# Reading a minibinder interface on a Rieske protein

The target is a Rieske 2Fe-2S domain-containing protein from Chloroflexota, possibly just one domain of it. The site combines a short, largely hydrophobic helix with neighbouring loops, and the binder is a helical miniprotein of 77 residues. The structures and effects on binding described here are computed, so take them as plausible estimates and not as measurements.

Target sequence: MALVTVARKGDIARGKMIGVEVEGKKLIIASFAGNLYAMDAVCSHMGGDLSKGRFESDVVICPRHGAQYDVRTGKLVRDVGFAAKALTVGRGAHDQTTYPVVIEGDEVKVDI

Starting binder: SYVERVMARLGTAEAMREITEQYLDDLQFIEEQQGSSPLIQRQMAMSRQILRYLRNGDGRRARALLRDLLRVIVANQ

Modelled complex:
Amino acid sequence: MALVTVARKGDIARGKMIGVEVEGKKLIIASFAGNLYAMDAVCSHMGGDLSKGRFESDVVICPRHGAQYDVRTGKLVRDVGFAAKALTVGRGAHDQTTYPVVIEGDEVKVDI
Amino acid sequence: SYVERVMARLGTAEAMREITEQYLDDLQFIEEQQGSSPLIQRQMAMSRQILRYLRNGDGRRARALLRDLLRVIVANQ
């Protein structure tokens, strides 16, 4: 397991998220309640970029079809709607992968 | 059938427009990520024609073509 620096603390405002790409992985780094969280940015439904979506409290909302994920756990908290499932013959979204975050000095590191 | 279950949920012109616009957007996204294909182009053409029928108030033809599009989607899963 190797920690990889993905941002500096100042890159992420309180209650906001950023998208980063490191070693070929697209991630979001999100601030909630004084903590930083890391999650895959590629939405499990159809590959939408979660960093382009909305972030409301502890929930990130995919901009393509509206799947919603708990940023702390990656759990799917609201699946895509009827139209999105119809277009994929019933396939919905799934939980996103999360990664441990370590802050060392001013550096935000992720255990990829 | 799956297609008829979906069509039963699309009872208004607005519902048909919304699903078709979403699908056209998805096809464009797929094309951007993976490149185009004859199948993508055909489905985009069908989607645009459905929207033309809806703009012209021809809900009957829009509905028929949307049913056909869904059959193409299912057949190519």

On the target, the helix runs from F82 to L87 and is followed by V89 and G90, while other loops supply M46, G47, G48, R64 and H65. Each step makes one or two substitutions in the binder and is judged against the working design, the best one so far.

## 1. D26N

The binder's D26, in its second helix, forms a salt bridge with the target's R64, hydrogen-bonds to H65 and rests against M46. With D26N, predicted affinity drops sharply, and the starting design stays. The variant cannot be placed reliably on the target. Asparagine keeps the size but lacks the charge, which suggests that this polar patch needs a carboxylate.

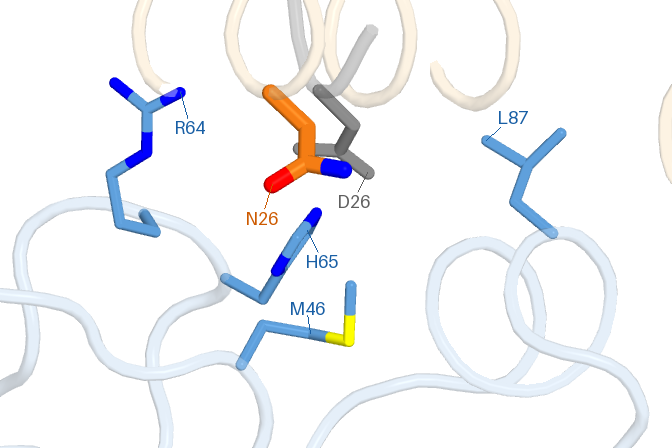
D26N beside the target's M46, R64, H65 and L87, with the old side chain gray, the new one orange and target residues blue. Each close-up shows one of several predicted models, with close polar atoms joined by dashes; the text counts only contacts that most of the models share.

## 2. V6H and R9F

In the binder's first helix, V6 lies against the target's F82 and A86, and R9 against F82. The computed verdict on the pair is strongly destabilizing for binding, so neither is kept. No dependable pose emerges. Two new rings might crowd F82, but their effects cannot be separated.

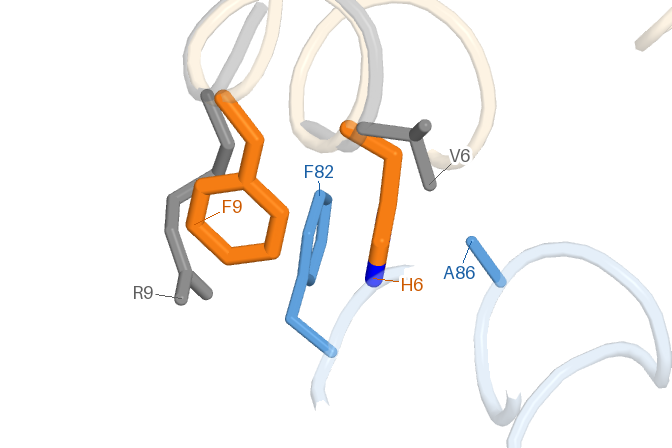
V6H and R9F, overlaid on the earlier design's pose, with the target's F82 and A86.

## 3. Q22N

The binder's Q22 hydrogen-bonds to the target's H65 and touches both H65 and L87. Per the model, Q22N probably lowers affinity a great deal, and it is dropped. The position of the binder becomes uncertain. One methylene shorter, asparagine may reach H65 poorly while offering L87 less hydrocarbon.

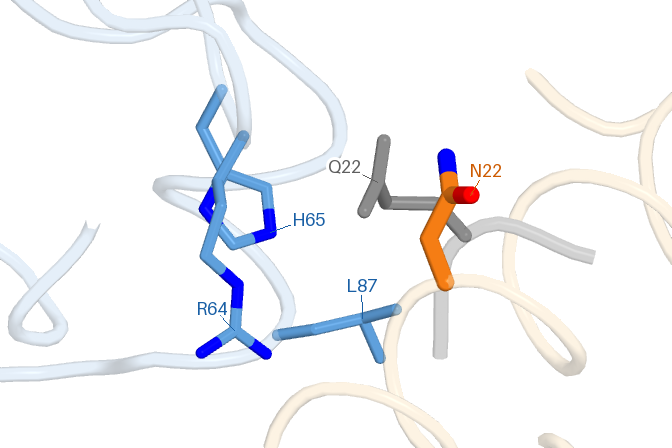
Q22N with the target's R64, H65 and L87.

## 4. Q22I

The same glutamine, bridging the target's H65 and L87, now becomes isoleucine. Predicted affinity goes up, and Q22I enters the working design.

I22 gives up H65 and touches only L87, which the binder's I73 now also reaches. Covering that leucine with hydrocarbon seems to be worth more than the hydrogen bond. The gain comes even though the binder's D25 loses its salt bridge to R64, D26 leaves M46 and F29 leaves G47.

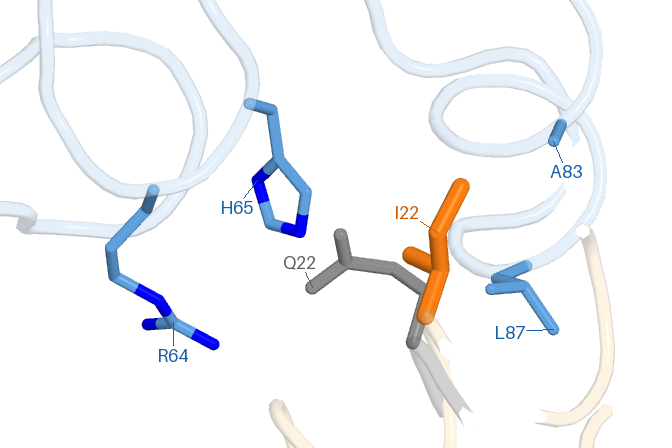
Q22I with the target's R64, H65, A83 and L87.

## 5. Y23R and L70M

The binder's Y23 sits against the target's L87, which L70, in the fourth helix, only grazes. Together the substitutions are predicted to be strongly stabilizing for binding, and both are carried forward.

R23 still meets L87, presumably through its aliphatic stem, and M70 brushes A86 and L87. The clearer changes lie elsewhere: the binder's D25 makes both a salt bridge and a backbone hydrogen bond with R64, and D26 returns to M46, although Y2 no longer leans on A86. The pair may seat the second helix better, but neither substitution can be credited alone.

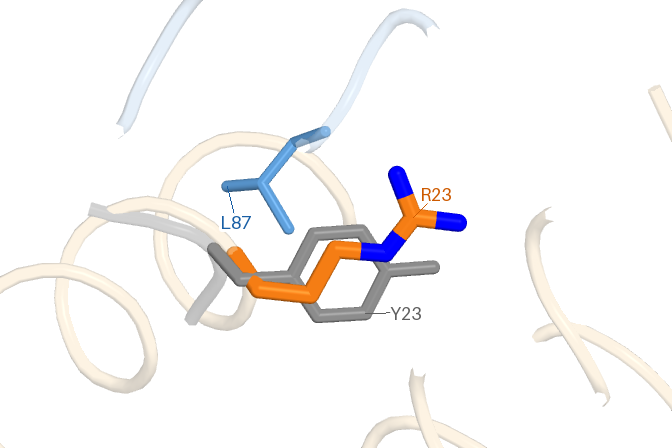
Y23R with the target's L87.

## 6. R9N

The binder's R9, which lies against the target's F82, is shortened to asparagine. In the model this probably costs much of the affinity, so arginine stays. N9 still touches F82, but across the interface the binder's D25 loses both links to R64, and D26 slips off M46. Arginine's long stem and flat cationic tip may suit the aromatic ring better and help set the binder's angle.

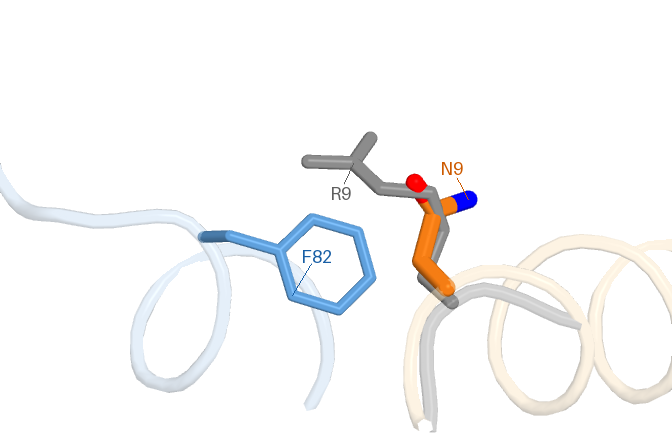
R9N with the target's F82.

## 7. V6A

Alanine replaces the binder's V6, which contacts the target's F82 and A86. Computed affinity falls steeply, and valine is retained. A6 hardly reaches either partner. The binder's Y2 and M70 close in on A86, but the D25 links to R64 and the D26 contact with M46 go. Removing two methyl groups probably leaves this spot underfilled.

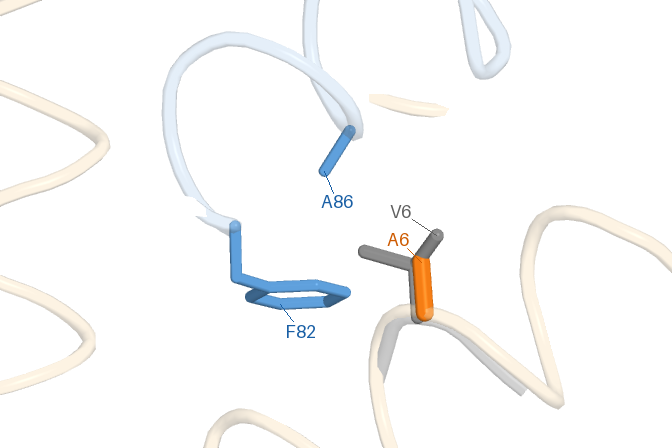
V6A with the target's F82 and A86.

## 8. R9Q and I22Q

The binder's R9 covers the target's F82, and I22 covers L87; both become glutamine. The predicted effect is heavily destabilizing for binding, and the pair is discarded. Q9 keeps touching F82, and Q22 regains its hydrogen bond to H65, while the binder's D26 loses M46. The result agrees with the earlier preference for isoleucine at 22, though R9Q may contribute too.

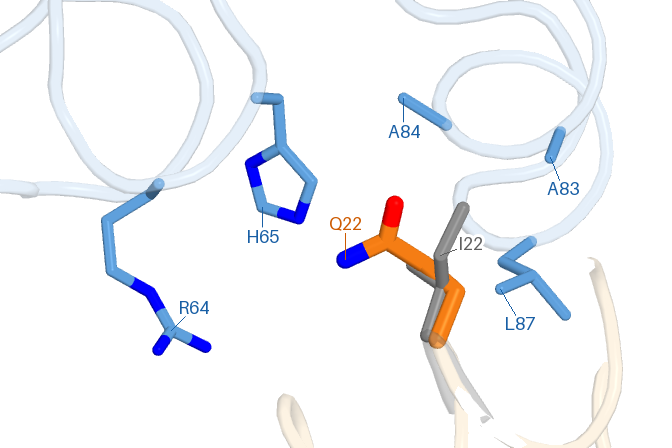
I22Q with the target's R64, H65, A83, A84 and L87.

## 9. I22S

Serine takes the place of the binder's I22, against the target's L87. According to the model, affinity probably falls a long way, so I22 remains. S22 makes only glancing contact with H65 and L87. The binder also loses its D25 salt bridge, the D26 contact with M46 and the V74 contact with V89. A small polar side chain seems unable to fill this space.

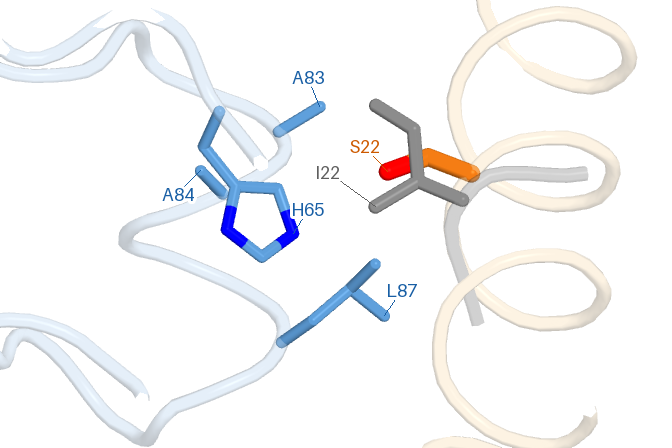
I22S with the target's H65, A83, A84 and L87.

## 10. F29H and M70E

The binder's F29 rests on the target's G47 and R64, while M70 skims A86 and L87. Predicted affinity is far down with the two substitutions, and neither is adopted. The model finds no convincing placement. A more polar ring over the loops or a charge beside the hydrophobic helix could each be responsible.

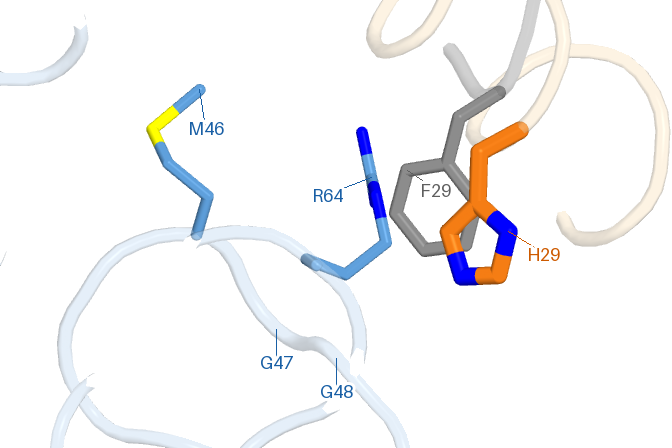
F29H with the target's M46, G47, G48 and R64.

## 11. I30V and I73G

The binder's I30 touches the target's M46, and I73 touches L87. Trimming both is computed to destabilize binding greatly, and the isoleucines stay. Neither V30 nor G73 holds a consistent contact, and the binder's D25 lets go of R64. New contacts, including binder E18 with target A83, do not make up the difference. Lost hydrophobic surface is a likely cause, and glycine may also loosen the fourth helix.

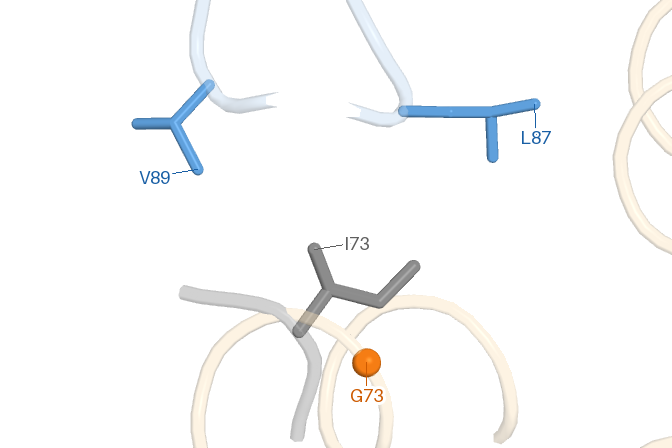
I73G with the target's L87 and V89.

## 12. D25E and M70I

The binder's D25 holds the target's R64 by a salt bridge and a backbone hydrogen bond, and M70 lightly meets A86 and L87. The model suggests much lower affinity for this pair, which is set aside. E25 keeps the charge yet has no stable partner, and I70 just brushes L87. Side-chain length may matter at 25, although M70I confounds that reading.

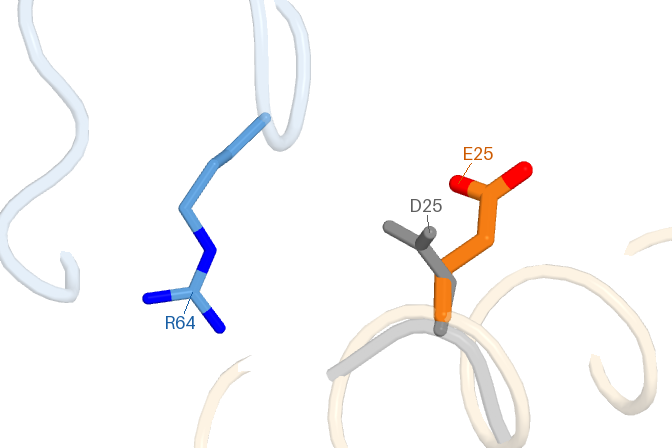
D25E with the target's R64.

## 13. I22F and D25N

Here the binder's I22, on the target's L87, grows to phenylalanine, and D25, paired with R64, becomes asparagine. Expected affinity drops markedly, and the working design is unchanged. F22 spreads over H65, A83, A84 and L87, but N25 engages nothing consistently, and the binder's V6 leaves F82. The lost charge may outweigh the wider contact, or the ring may itself displace the binder.

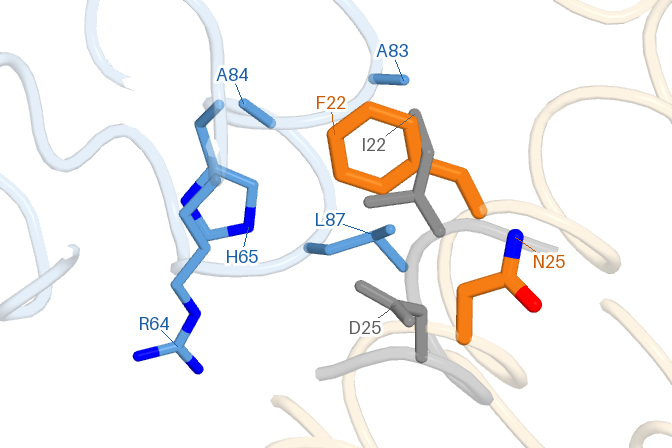
I22F and D25N with the target's R64, H65, A83, A84 and L87.

## 14. L10F and D26N

The binder's L10, in a loop, contacts the target's F82, while D26 engages M46, R64 and H65. The prediction is strongly destabilizing for binding, and both substitutions are dropped. There is no trustworthy pose to inspect. D26N alone behaved this way in the starting design, so we learn little about L10F.

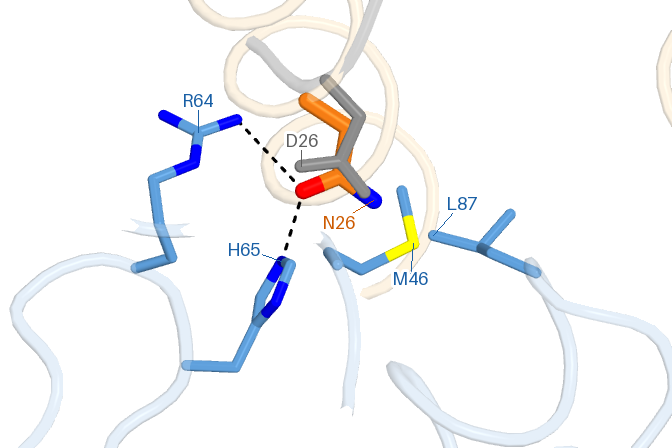
D26N with the target's M46, R64, H65 and L87.

## 15. Y2H

The binder's Y2 lies on the target's V89 and hydrogen-bonds to the backbone of A86 and G90. By the model's estimate, Y2H probably weakens binding considerably, so tyrosine stays. H2 touches A86 and V89 and keeps the bond to A86, but misses G90. The binder's D25 also releases R64. The shorter ring apparently cannot reach both backbone partners.

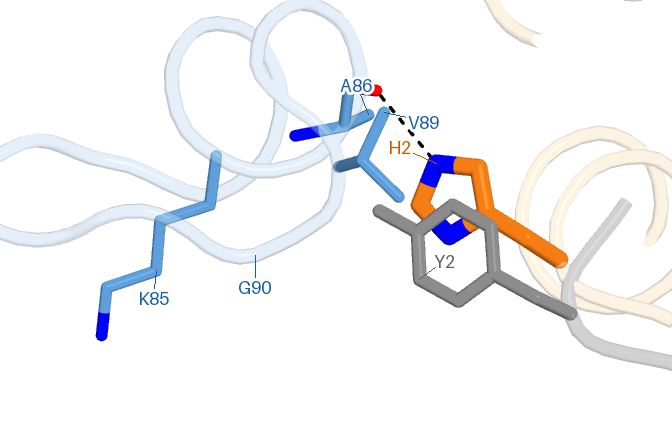
Y2H with the target's K85, A86, V89 and G90.

## 16. R9Y and I22V

These substitutions alter the binder's R9, against the target's F82, and I22, against L87. Predicted affinity is far lower, and neither is taken up. Y9 and V22 keep those same partners, so the local contacts do not explain the size of the drop. Further off, the binder's D25 loses R64 and D26 loses M46, hinting at a shift in seating.

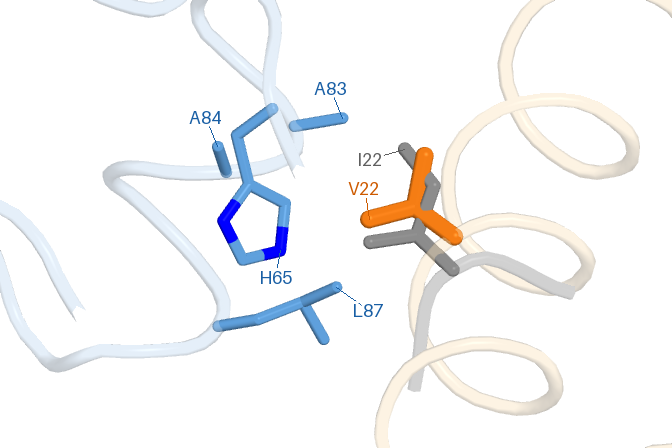
I22V with the target's H65, A83, A84 and L87.

## 17. F29N and I73R

The binder's F29 lies over the target's G47 and R64, and I73 adjoins L87. The computed verdict is severely destabilizing for binding, and the pair is left behind. The binder's placement is no longer well defined. Both substitutions put polar groups where hydrocarbon met the target, and either could account for the result.

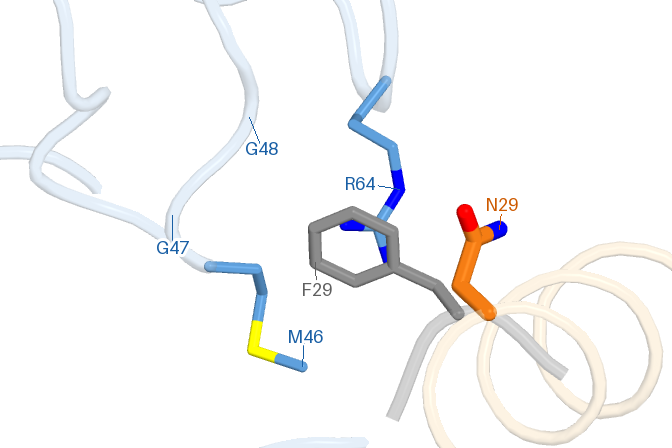
F29N with the target's M46, G47, G48 and R64.

## 18. D25Y

The binder's D25, doubly linked to the target's R64, becomes tyrosine. Per the model, this probably reduces affinity substantially, and aspartate is kept. Y25 leans against R64 but makes neither the salt bridge nor the hydrogen bond, and the binder's contacts from D26 to M46 and V74 to V89 disappear. Together with the glutamate and asparagine variants, this points to a short acidic side chain.

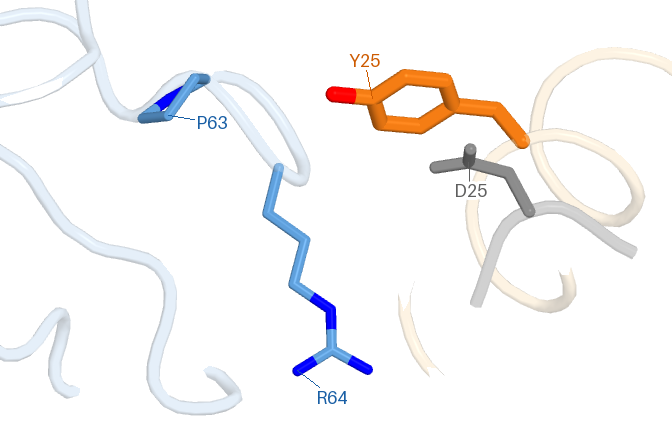
D25Y with the target's P63 and R64.

## 19. Y2F

Y2F removes just the hydroxyl from the binder's Y2, which touches the target's V89 and bonds to the backbone of A86 and G90. Predicted affinity goes sharply down, and tyrosine is retained. F2 sits against A86 and V89 without either hydrogen bond, and once more the binder's D25 loses R64 and D26 loses M46. The hydroxyl seems to fix this end of the binder, with consequences across the site.

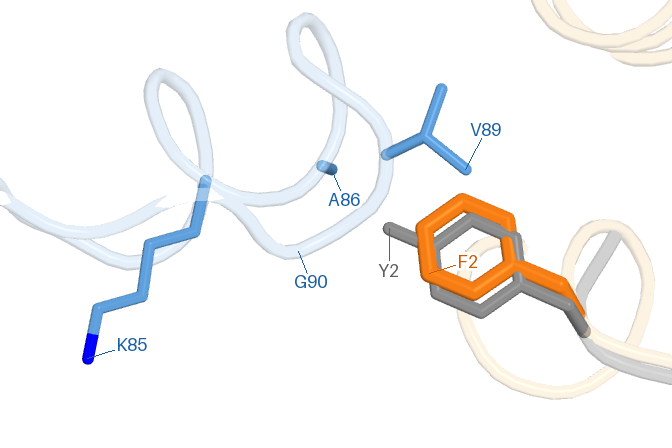
Y2F with the target's K85, A86, V89 and G90.

## What this target wants from a binder

The best design overall comes from step 5 and carries Q22I, Y23R and L70M. It is predicted to bind far better than the start, with a confidently modelled interface.

Final binder: SYVERVMARLGTAEAMREITEIRLDDLQFIEEQQGSSPLIQRQMAMSRQILRYLRNGDGRRARALLRDLMRVIVANQ

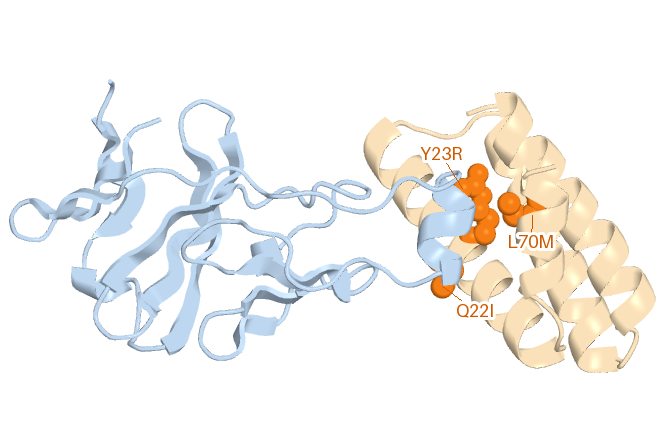
The whole final complex, with the target pale blue, the binder pale orange and the side chains that differ from the start as orange spheres.

The predictions favor hydrophobic cover for the target's helix. The binder's V6, R9 and L10 gather around F82; I19, I22, R23 and I73 surround L87; and V74 and Q77 meet V89. Single substitutions support valine over alanine at 6, arginine over asparagine at 9, and isoleucine over the polar residues tried at 22. R23 and M70 are supported only as a pair.

On the target's loops, the predictions favor aspartates at binder positions 25 and 26, both pairing with R64 and the latter also bonding to H65. The binder's F29 and I30 add hydrophobic contact with G47 and M46, though neither was varied alone. At position 2 the preference is for tyrosine, whose hydroxyl appears to tie the binder to the backbone at A86 and G90.

The changes to avoid, on these predictions, are neutralizing either aspartate, removing that hydroxyl, and shrinking the side chains over F82 and L87. It is also worth inspecting the whole interface after each substitution, because many poorly scoring variants keep a local contact while losing the distant hold of the binder's D25 on the target's R64.